User: The target is methylated-DNA--[protein]-cysteine S-methyltransferase.

Target sequence: MSTEKAKPDREWAKNVWKVVADIPPGHVLTYGDVARLSGLPRAARRVSQAMSWAPKKLKLPWHRVINAQGKISIPEDSPWHRKQKELLQDEGVVFLNGKVDLDRYGYRGAVDRLLWGEPHDLA

Starting nanobody, numbered sequentially along the chain: EVQLVESGGGLVQPGGSLTLSCAASGFTGTFKIMAWYRQAPGKKRELVAYITENGVTDYMKSVKGRFTISRDNAKNSVYLQMNSLRAEDTAVYYCAARDSETKRNYWGQGTLVTVSS

In silico complex, binder last:
């Protein structure tokens, strides 16, 4: 009897890595945003697993992924919670009552930043 | 050289509909992001809607459910279907696009939409 479960979708995990790597500093995506942008919109719960499979060389900016409430998912008493918060704050993200304003710092804000930002120098 | 040209603006009564179009010329790739912005007199330019190359969309809250963004990658074109128009939708609408390969952004010159009785 085969014990091989359905293969993890390596292609989907690679898409997750590309999406996360493209998050600009000072912006965040939710796990649902990442899943949707990676092609499996109902797979938000699998995003953390996909990120954990990323090669260490990628230095994936995992800290830029938060939950749909605008909060860090890691428990507050974990040192990784403080680490994620510090990394985001160093990039200019503001927390109010433990929440990030997703309209300002989320994907919509990232798109606005990318399109409205400084004109290209063509020199 | 890449140019974005908007069309479809005009005068319309409240409750009416318009379709805006934006076509890129001089570009043979696929834009990662295409978007519509608008600017009303005395207000800041604001992002109305965007659509990614794989079809992910989002809208500003005041237009959600009334406006629909779509794109045709073969024609490098983006569209904005505007239904149930209101006076506050009066603005110059701008098409924008980002080529992620060159990291260049392109903007159209705008098309005026006036919603008035």
């Amino acid at each position: 009897m085969s014990t091989e479960k359905a293969k993890p979708d390596r292609e989907w995990a690679k898409n997750v890595w590309k999406v996360v790597a493209d998050i600009p500093p000072g912006h965040v995506l939710t796990y649902g945003d990442v899943a949707r942008l990676s092609g499996l919109p109902r797979a938000a719960r699998r995003v953390s697993q996909a990120m954990s499979w990323a090669p260490k060389k990628l230095k994936l900016p995992w800290h830029r992924v938060i939950n749909a409430q605008g909060k860090i998912s890691i428990p507050e008493d974990s040192p990784w919670h403080r680490k994620q918060k510090e990394l985001l704050q160093d990039e200019g993200v503001v927390f109010l009552n433990g929440k990030v304003d997703l309209d300002r710092y989320g994907y919509r804000g990232a798109v606005d930043r990318l399109l409205w930002g400084e004109p290209h120098d063509l020199a | 050289e890449v140019q974005l040209v908007e069309s479809g603006g005009g005068l319309v009564q409240p409750g009416g509909s318009l379709t805006l179009s934006c076509a890129a010329s001089g570009f043979t790739g696929t834009f990662k992001i295409m978007a519509w912005y608008r600017q009303a007199p005395g207000k800041k330019r604001e992002l109305v809607a965007y659509i990614t190359e794989n079809g992910v969309t989002d809208y500003m809250k005041s237009v959600k459910g009334r406006f629909t963004i779509s794109r045709d990658n073969a024609k490098n074109s983006v569209y904005l279907q505007m239904n149930s128009l209101r006076a506050e939708d009066t603005a110059v609408y701008y098409c924008a696009a980002r080529d992620s390969e060159t990291k260049r952004n392109y903007w159209g010159q705008g098309t005026l939409v006036t919603v008035s009785s």

Every structure and binding outcome here comes from prediction rather than measurement.

The binder's Tyr59, in CDR2, grazes target Arg108. Does Y59W favour or disfavour binding?

Reply: It is predicted to do neither. Trp59 also only grazes Arg108, while the binder's Leu47 loses its backbone hydrogen bond and packing with that arginine. The starting design remains the current lead.

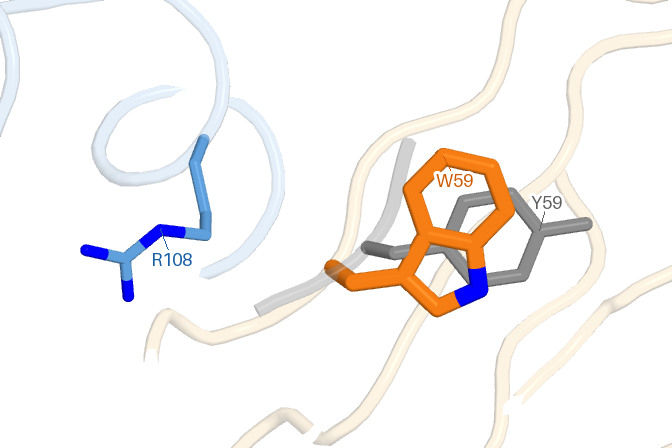
Y59W beside target Arg108, with the old side chain in gray, the new one in orange and target residues in blue. In every panel, a dashed line is a polar contact in that particular model; the text follows the consensus of the predictions, so the two can differ.

User: Arg104, in CDR3, has no stable contact with the target. Does R104N impair binding?

Reply: No, predicted binding is left intact. Asn104 finds no lasting partner either, which probably explains the indifference.

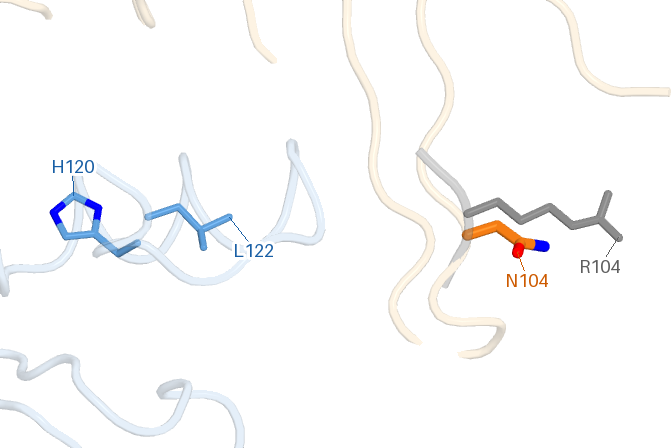
R104N, shown with target His120 and Leu122.

User: Explain what reversing the charge of that same unengaged arginine, with R104E, does to binding.

Reply: It leaves modelled binding essentially unchanged. Glu104 is also unengaged, so charge seems to matter little here.

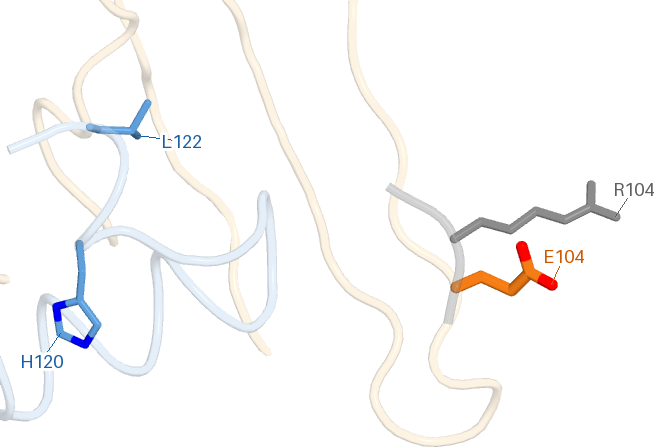
R104E, shown with target His120 and Leu122.

User: Thr52, in CDR2, rests against target Tyr107. Is T52S favourable or unfavourable?

Reply: It favours predicted binding, and this variant becomes the current lead. Ser52 only brushes target Leu37 and Tyr107, so added contact does not explain the gain. Dropping threonine's methyl group may let the loop settle more comfortably.

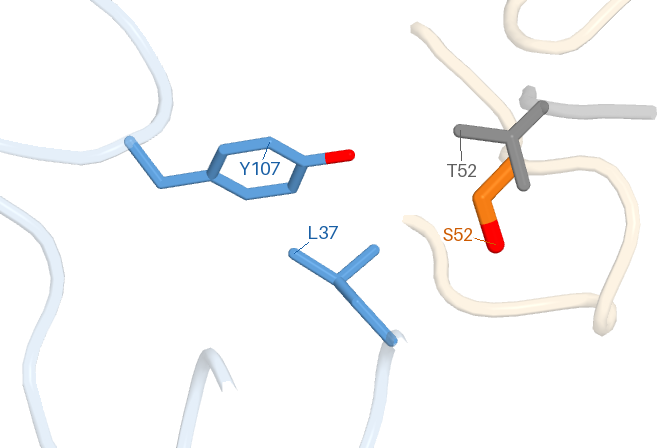
T52S with target Leu37 and Tyr107.

User: In this lead, Lys32 of CDR1 lightly touches target Val19 and Asp22. Does K32D impair binding?

Reply: No, it improves computed binding, and the current lead is now T52S+K32D. The contacts do not explain why: Asp32 sits near the like charge of target Asp22, normally a repulsive arrangement, and binder Leu47 stops packing against target Asp112.

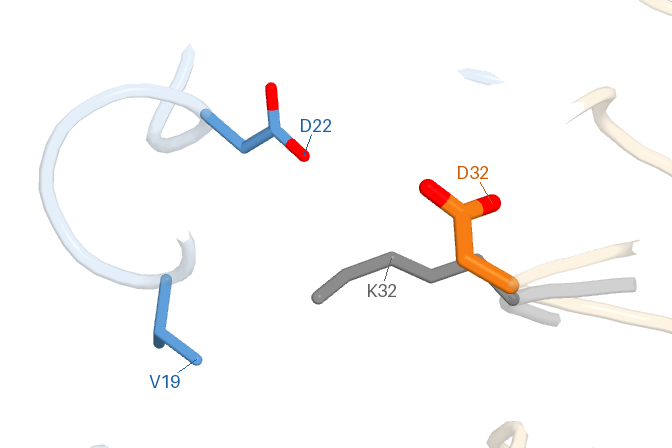
K32D with target Val19 and Asp22.

User: Asn54, in CDR2, hydrogen-bonds to the backbone of target Arg36 and Leu37. What does N54F do?

Reply: Predicted binding stays about the same, so the lead keeps Asn54. Phe54 lies against target Ser38 and Gly39, and that packing may make up for the lost hydrogen bonds.

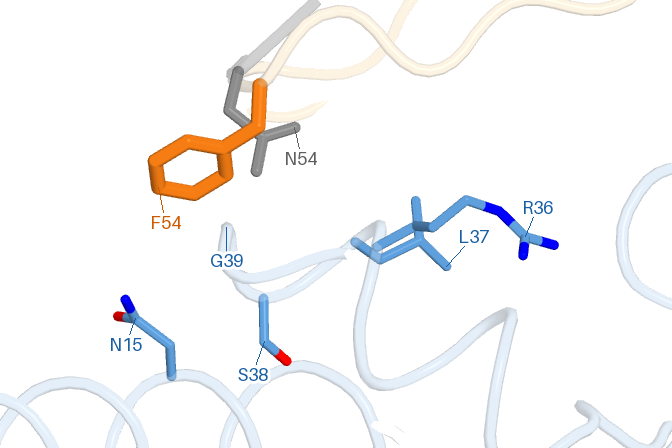
N54F with target Asn15, Arg36, Leu37, Ser38 and Gly39.

User: Comment on whether N54H, replacing the same backbone-bonded asparagine, favours or disfavours binding.

Reply: It disfavours binding in the model and is set aside. His54 packs against target Gly39 alone, perhaps too little to repay the lost bonds. A new salt bridge between binder Lys61 and target Asp103 does not rescue it.

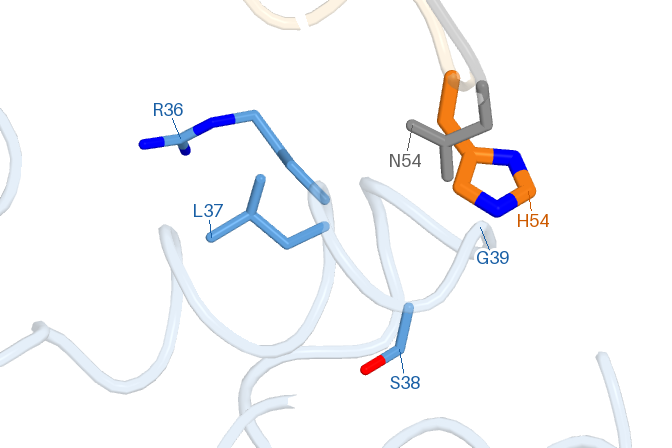
N54H with target Arg36, Leu37, Ser38 and Gly39.

User: The binder's Asp32 lies close to the negative charge of target Asp22. Does D32Q impair binding?

Reply: No, binding is expected to hold, though without a gain the lead retains Asp32. Gln32 hydrogen-bonds to Asp22, binder Leu47 regains its packing with target Asp112, and binder Arg98 bonds to the backbone of target Leu114. Meanwhile, binder Lys103 loses its salt bridge to Asp22, so the changes may cancel.

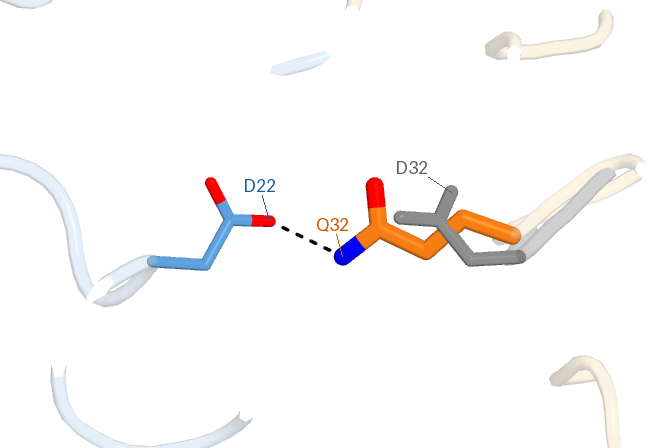
D32Q beside target Asp22.

User: Glu53, in CDR2, makes no consistent target contact. Explain the effect of E53L.

Reply: It leaves computed binding about where it was. Leu53 does not engage the target either, so its hydrophobic surface presumably goes unused.

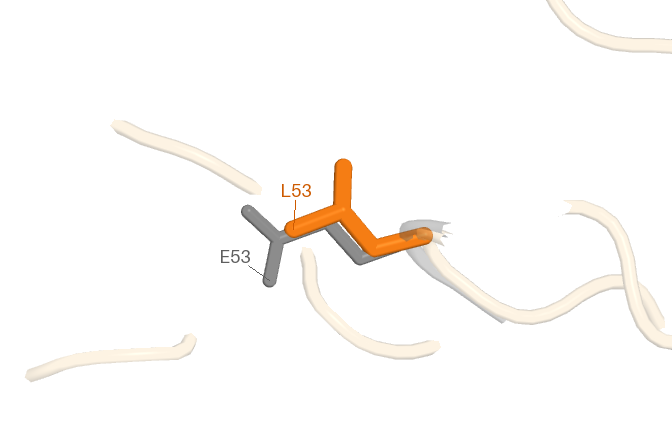
E53L, with no target residue near enough to be drawn.

User: The binder's Tyr59 just reaches target Arg108. Does Y59M help or hinder binding?

Reply: Neither, according to the prediction. Met59 makes the same glancing contact as tyrosine and tryptophan, which suggests a tolerant position at the edge of the interface.

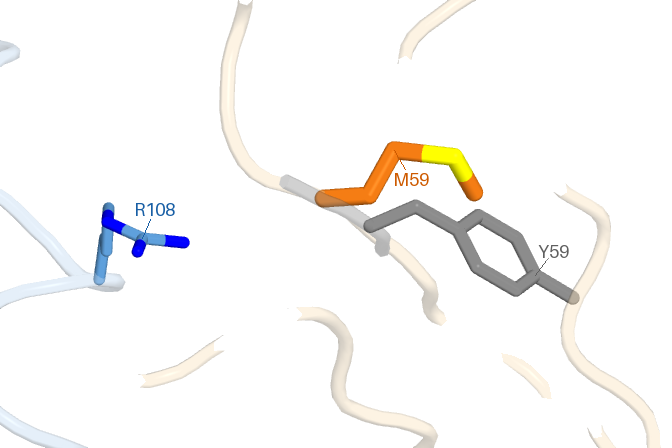
Y59M beside target Arg108.

User: In the current lead, binder Arg104 skims target Pro119. Does R104K weaken binding?

Reply: No, modelled binding is preserved. Lys104 has no persistent target contact. With asparagine, glutamate and lysine all tolerated, this side chain appears to contribute little.

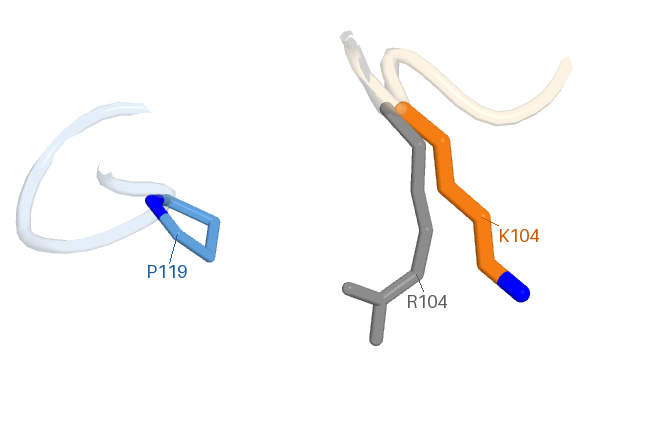
R104K with target Pro119.

User: Asn105, in CDR3, hydrogen-bonds to the backbone of target Leu114 and Leu115 and packs against Leu115. What does N105H do to binding?

Reply: It severely impairs predicted binding. His105 still packs against Leu115 but loses the backbone bonds, and a new hydrogen bond from binder Tyr37 to target Trp116 does not compensate. The bulkier ring probably cannot place its polar atoms where the amide does.

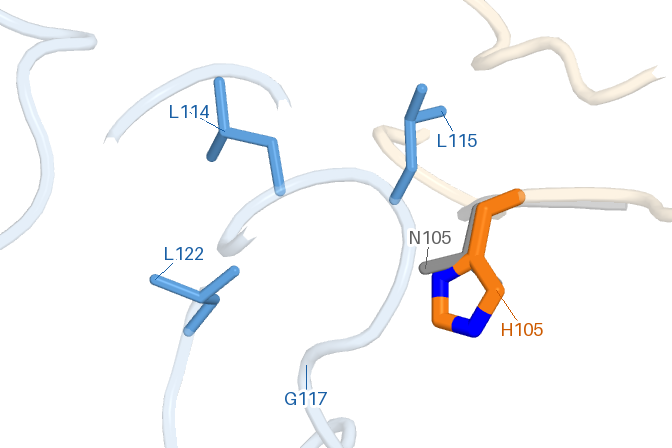
N105H with target Leu114, Leu115, Gly117 and Leu122.

User: Back at binder Asn54, which bonds to the backbone of target Arg36 and Leu37, does N54Y favour or disfavour binding?

Reply: It does neither in the model, so the lead stands. Tyr54 rests on target Ser38 and Gly39, while binder Asn105 loses its bond to the backbone of target Leu115. As with phenylalanine, a ring reaching both Ser38 and Gly39 seems a fair trade for the amide.

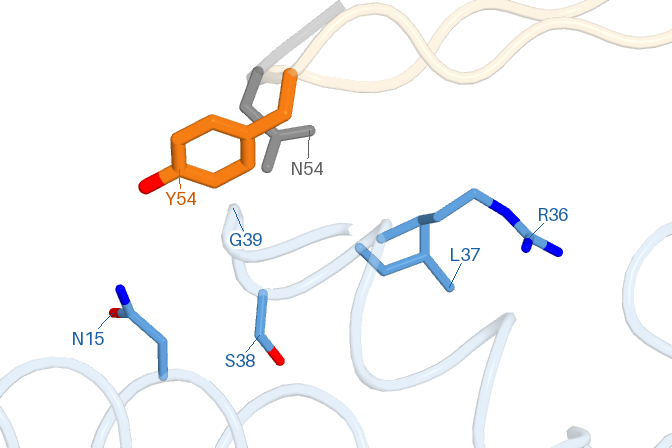
N54Y with target Asn15, Arg36, Leu37, Ser38 and Gly39.

User: Ala97, in CDR3, makes faint contact with target Leu115. Is binding impaired by A97G?

Reply: No, it is predicted to remain intact. Gly97 keeps that faint contact, so the methyl group looks dispensable, but removing it earns no place in the lead.

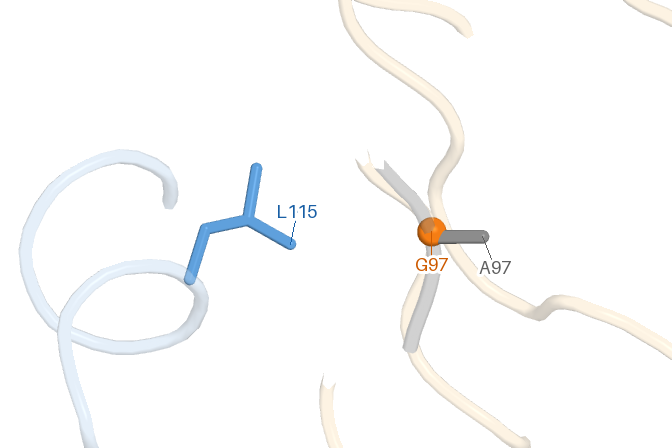
A97G beside target Leu115.

User: Arg98, in CDR3, forms a salt bridge with target Asp22 and leans on target Leu114. Explain what R98G does.

Reply: It greatly impairs computed binding, and the binder can no longer be placed reliably on the target. Glycine offers neither charge nor a side chain for packing, and it may also loosen the loop. Any of these could contribute.

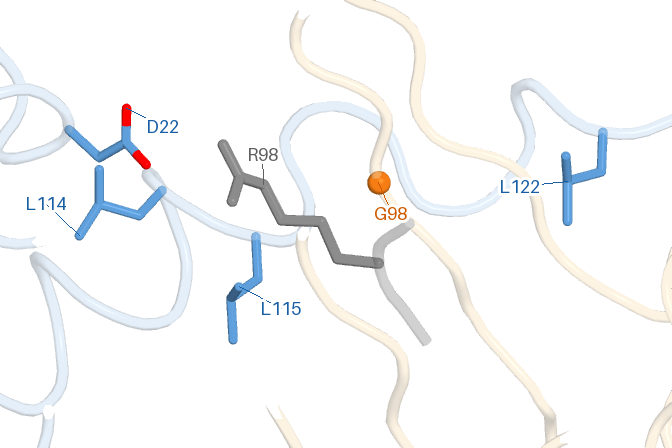
R98G with target Asp22, Leu114, Leu115 and Leu122.

User: Lys103, also in CDR3, has its own salt bridge to target Asp22. Is K103V favourable or unfavourable?

Reply: It strongly disfavours predicted binding, leaving no trustworthy model of the complex. Losing the charge pair may matter, but that bridge also disappears with D32Q at no net cost. Branched, hydrophobic valine may therefore also suit the loop poorly.

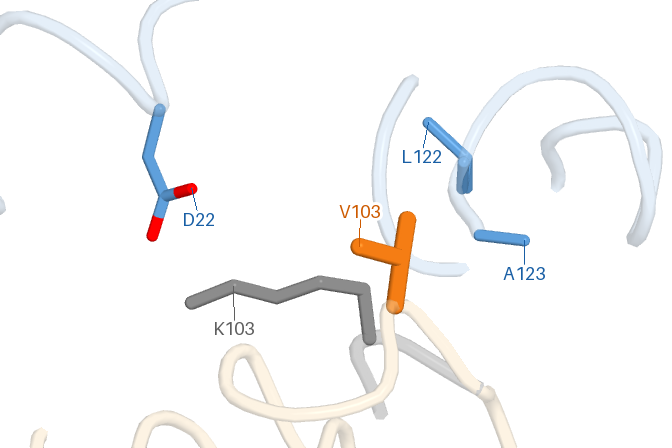
K103V, overlaid on the earlier design's pose, with target Asp22, Leu122 and Ala123.

User: The binder's Ser52 brushes target Leu37 and Tyr107. Does S52M impair binding?

Reply: Yes, modelled binding is impaired, so serine stays. Met52 packs against Leu37, and binder Asp58 gains a salt bridge to target Arg108. However, binder Tyr50 and Ala96 lose their packing with target Arg108 and Leu115, respectively. Serine outperforms both threonine and methionine, which suggests limited room here.

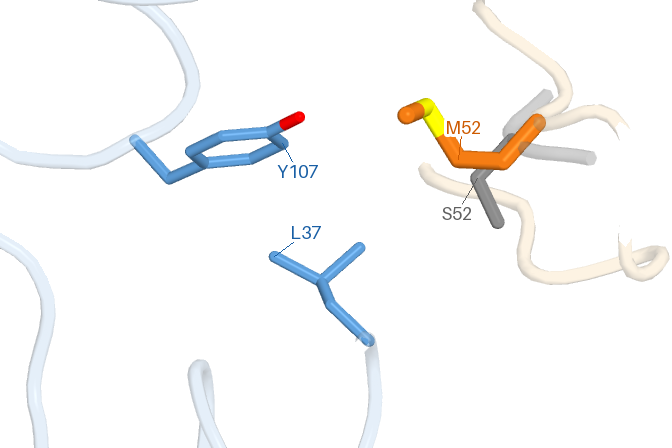
S52M with target Leu37 and Tyr107.

User: Tyr50, in CDR2, sits against target Tyr107, Arg108 and Val111. What does Y50L do to binding?

Reply: It enhances predicted binding and joins the current lead. Leu50 keeps the same partners, binder Val56 gains packing and a backbone hydrogen bond with Tyr107, and binder Leu47 meets target Asp112 again. The smaller side chain may let its neighbours approach the helix. That apparently outweighs losing binder Lys103's bridge to target Asp22 and binder Trp107's bond to the backbone of target Leu115.

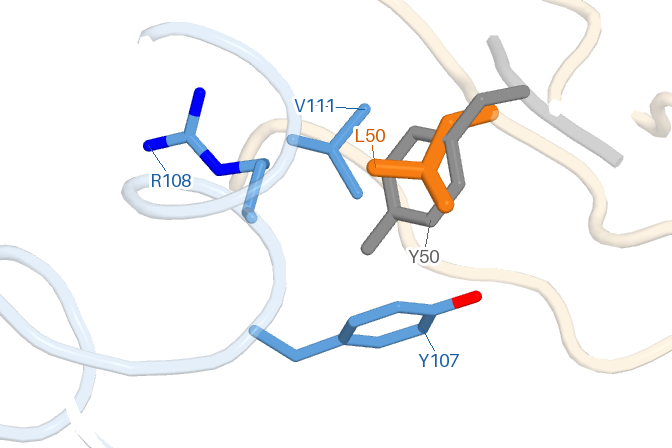
Y50L with target Tyr107, Arg108 and Val111.

User: Val56, in CDR2, now packs against target Arg36, Leu37 and Tyr107, with that backbone bond to Tyr107. Does V56T favour or disfavour binding?

Reply: It is predicted to disfavour binding and is not kept. Thr56 retains only the Leu37 contact. Threonine resembles valine in shape, so the likely problem is a polar hydroxyl where a methyl group packs better.

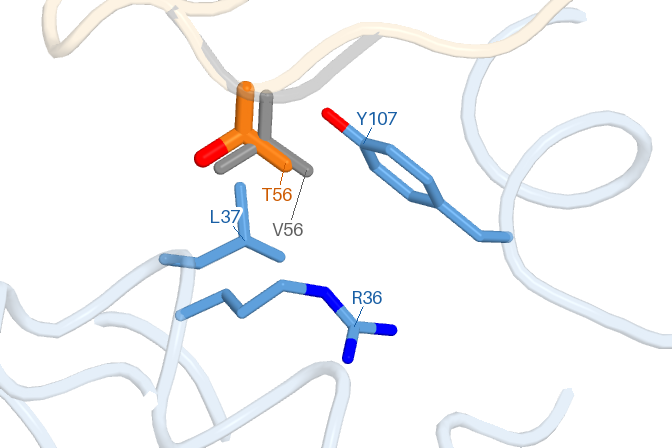
V56T with target Arg36, Leu37 and Tyr107.

User: Which variant ranks highest overall?

Reply: K32D+Y50L+T52S does. Its predicted binding is far better than that of the starting design, and its interface is modelled with confidence.

Its sequence: EVQLVESGGGLVQPGGSLTLSCAASGFTGTFDIMAWYRQAPGKKRELVALISENGVTDYMKSVKGRFTISRDNAKNSVYLQMNSLRAEDTAVYYCAARDSETKRNYWGQGTLVTVSS

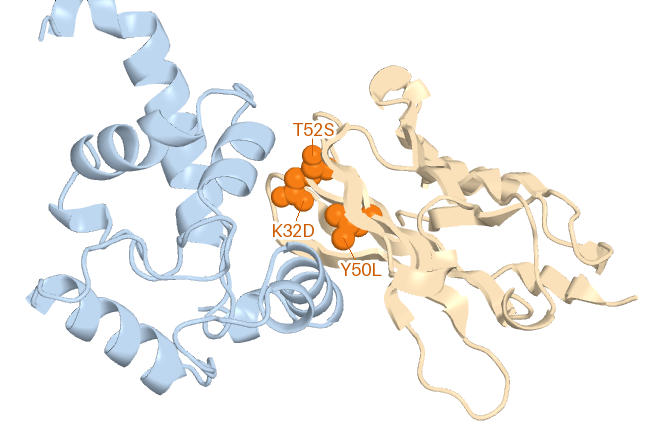
The whole final complex, with the target in pale blue, the binder in pale orange and the side chains that differ from the start as orange spheres.

User: What does this target want from a binder?

Reply: The predictions favour largely hydrophobic packing along the target's helical stretch from Tyr107 to Trp116. Binder Ile33, Leu47 and Leu50 cover the region around target Arg108 and Val111, while binder Tyr37, Arg45, Ala96 and Trp107 meet target Leu115 or Trp116. Of these, only position 50 is varied, and there leucine beats tyrosine. Nearby, the models prefer a small serine at binder position 52 and nonpolar valine at 56.

Among the binder's polar residues, they favour Asn105 for bonding to the target backbone and Arg98 for pairing with target Asp22. They also favour keeping Lys103 and having aspartate or glutamine at 32, though the contacts do not fully explain either preference. Position 54 accepts a hydrogen-bonding asparagine or a packing phenylalanine or tyrosine, while the replacements tried at 53, 59, 97 and 104 make little difference.

The predictions argue against extra bulk at binder position 52, histidine at 54 and threonine at 56, and most strongly against glycine at 98, valine at 103 and histidine at 105.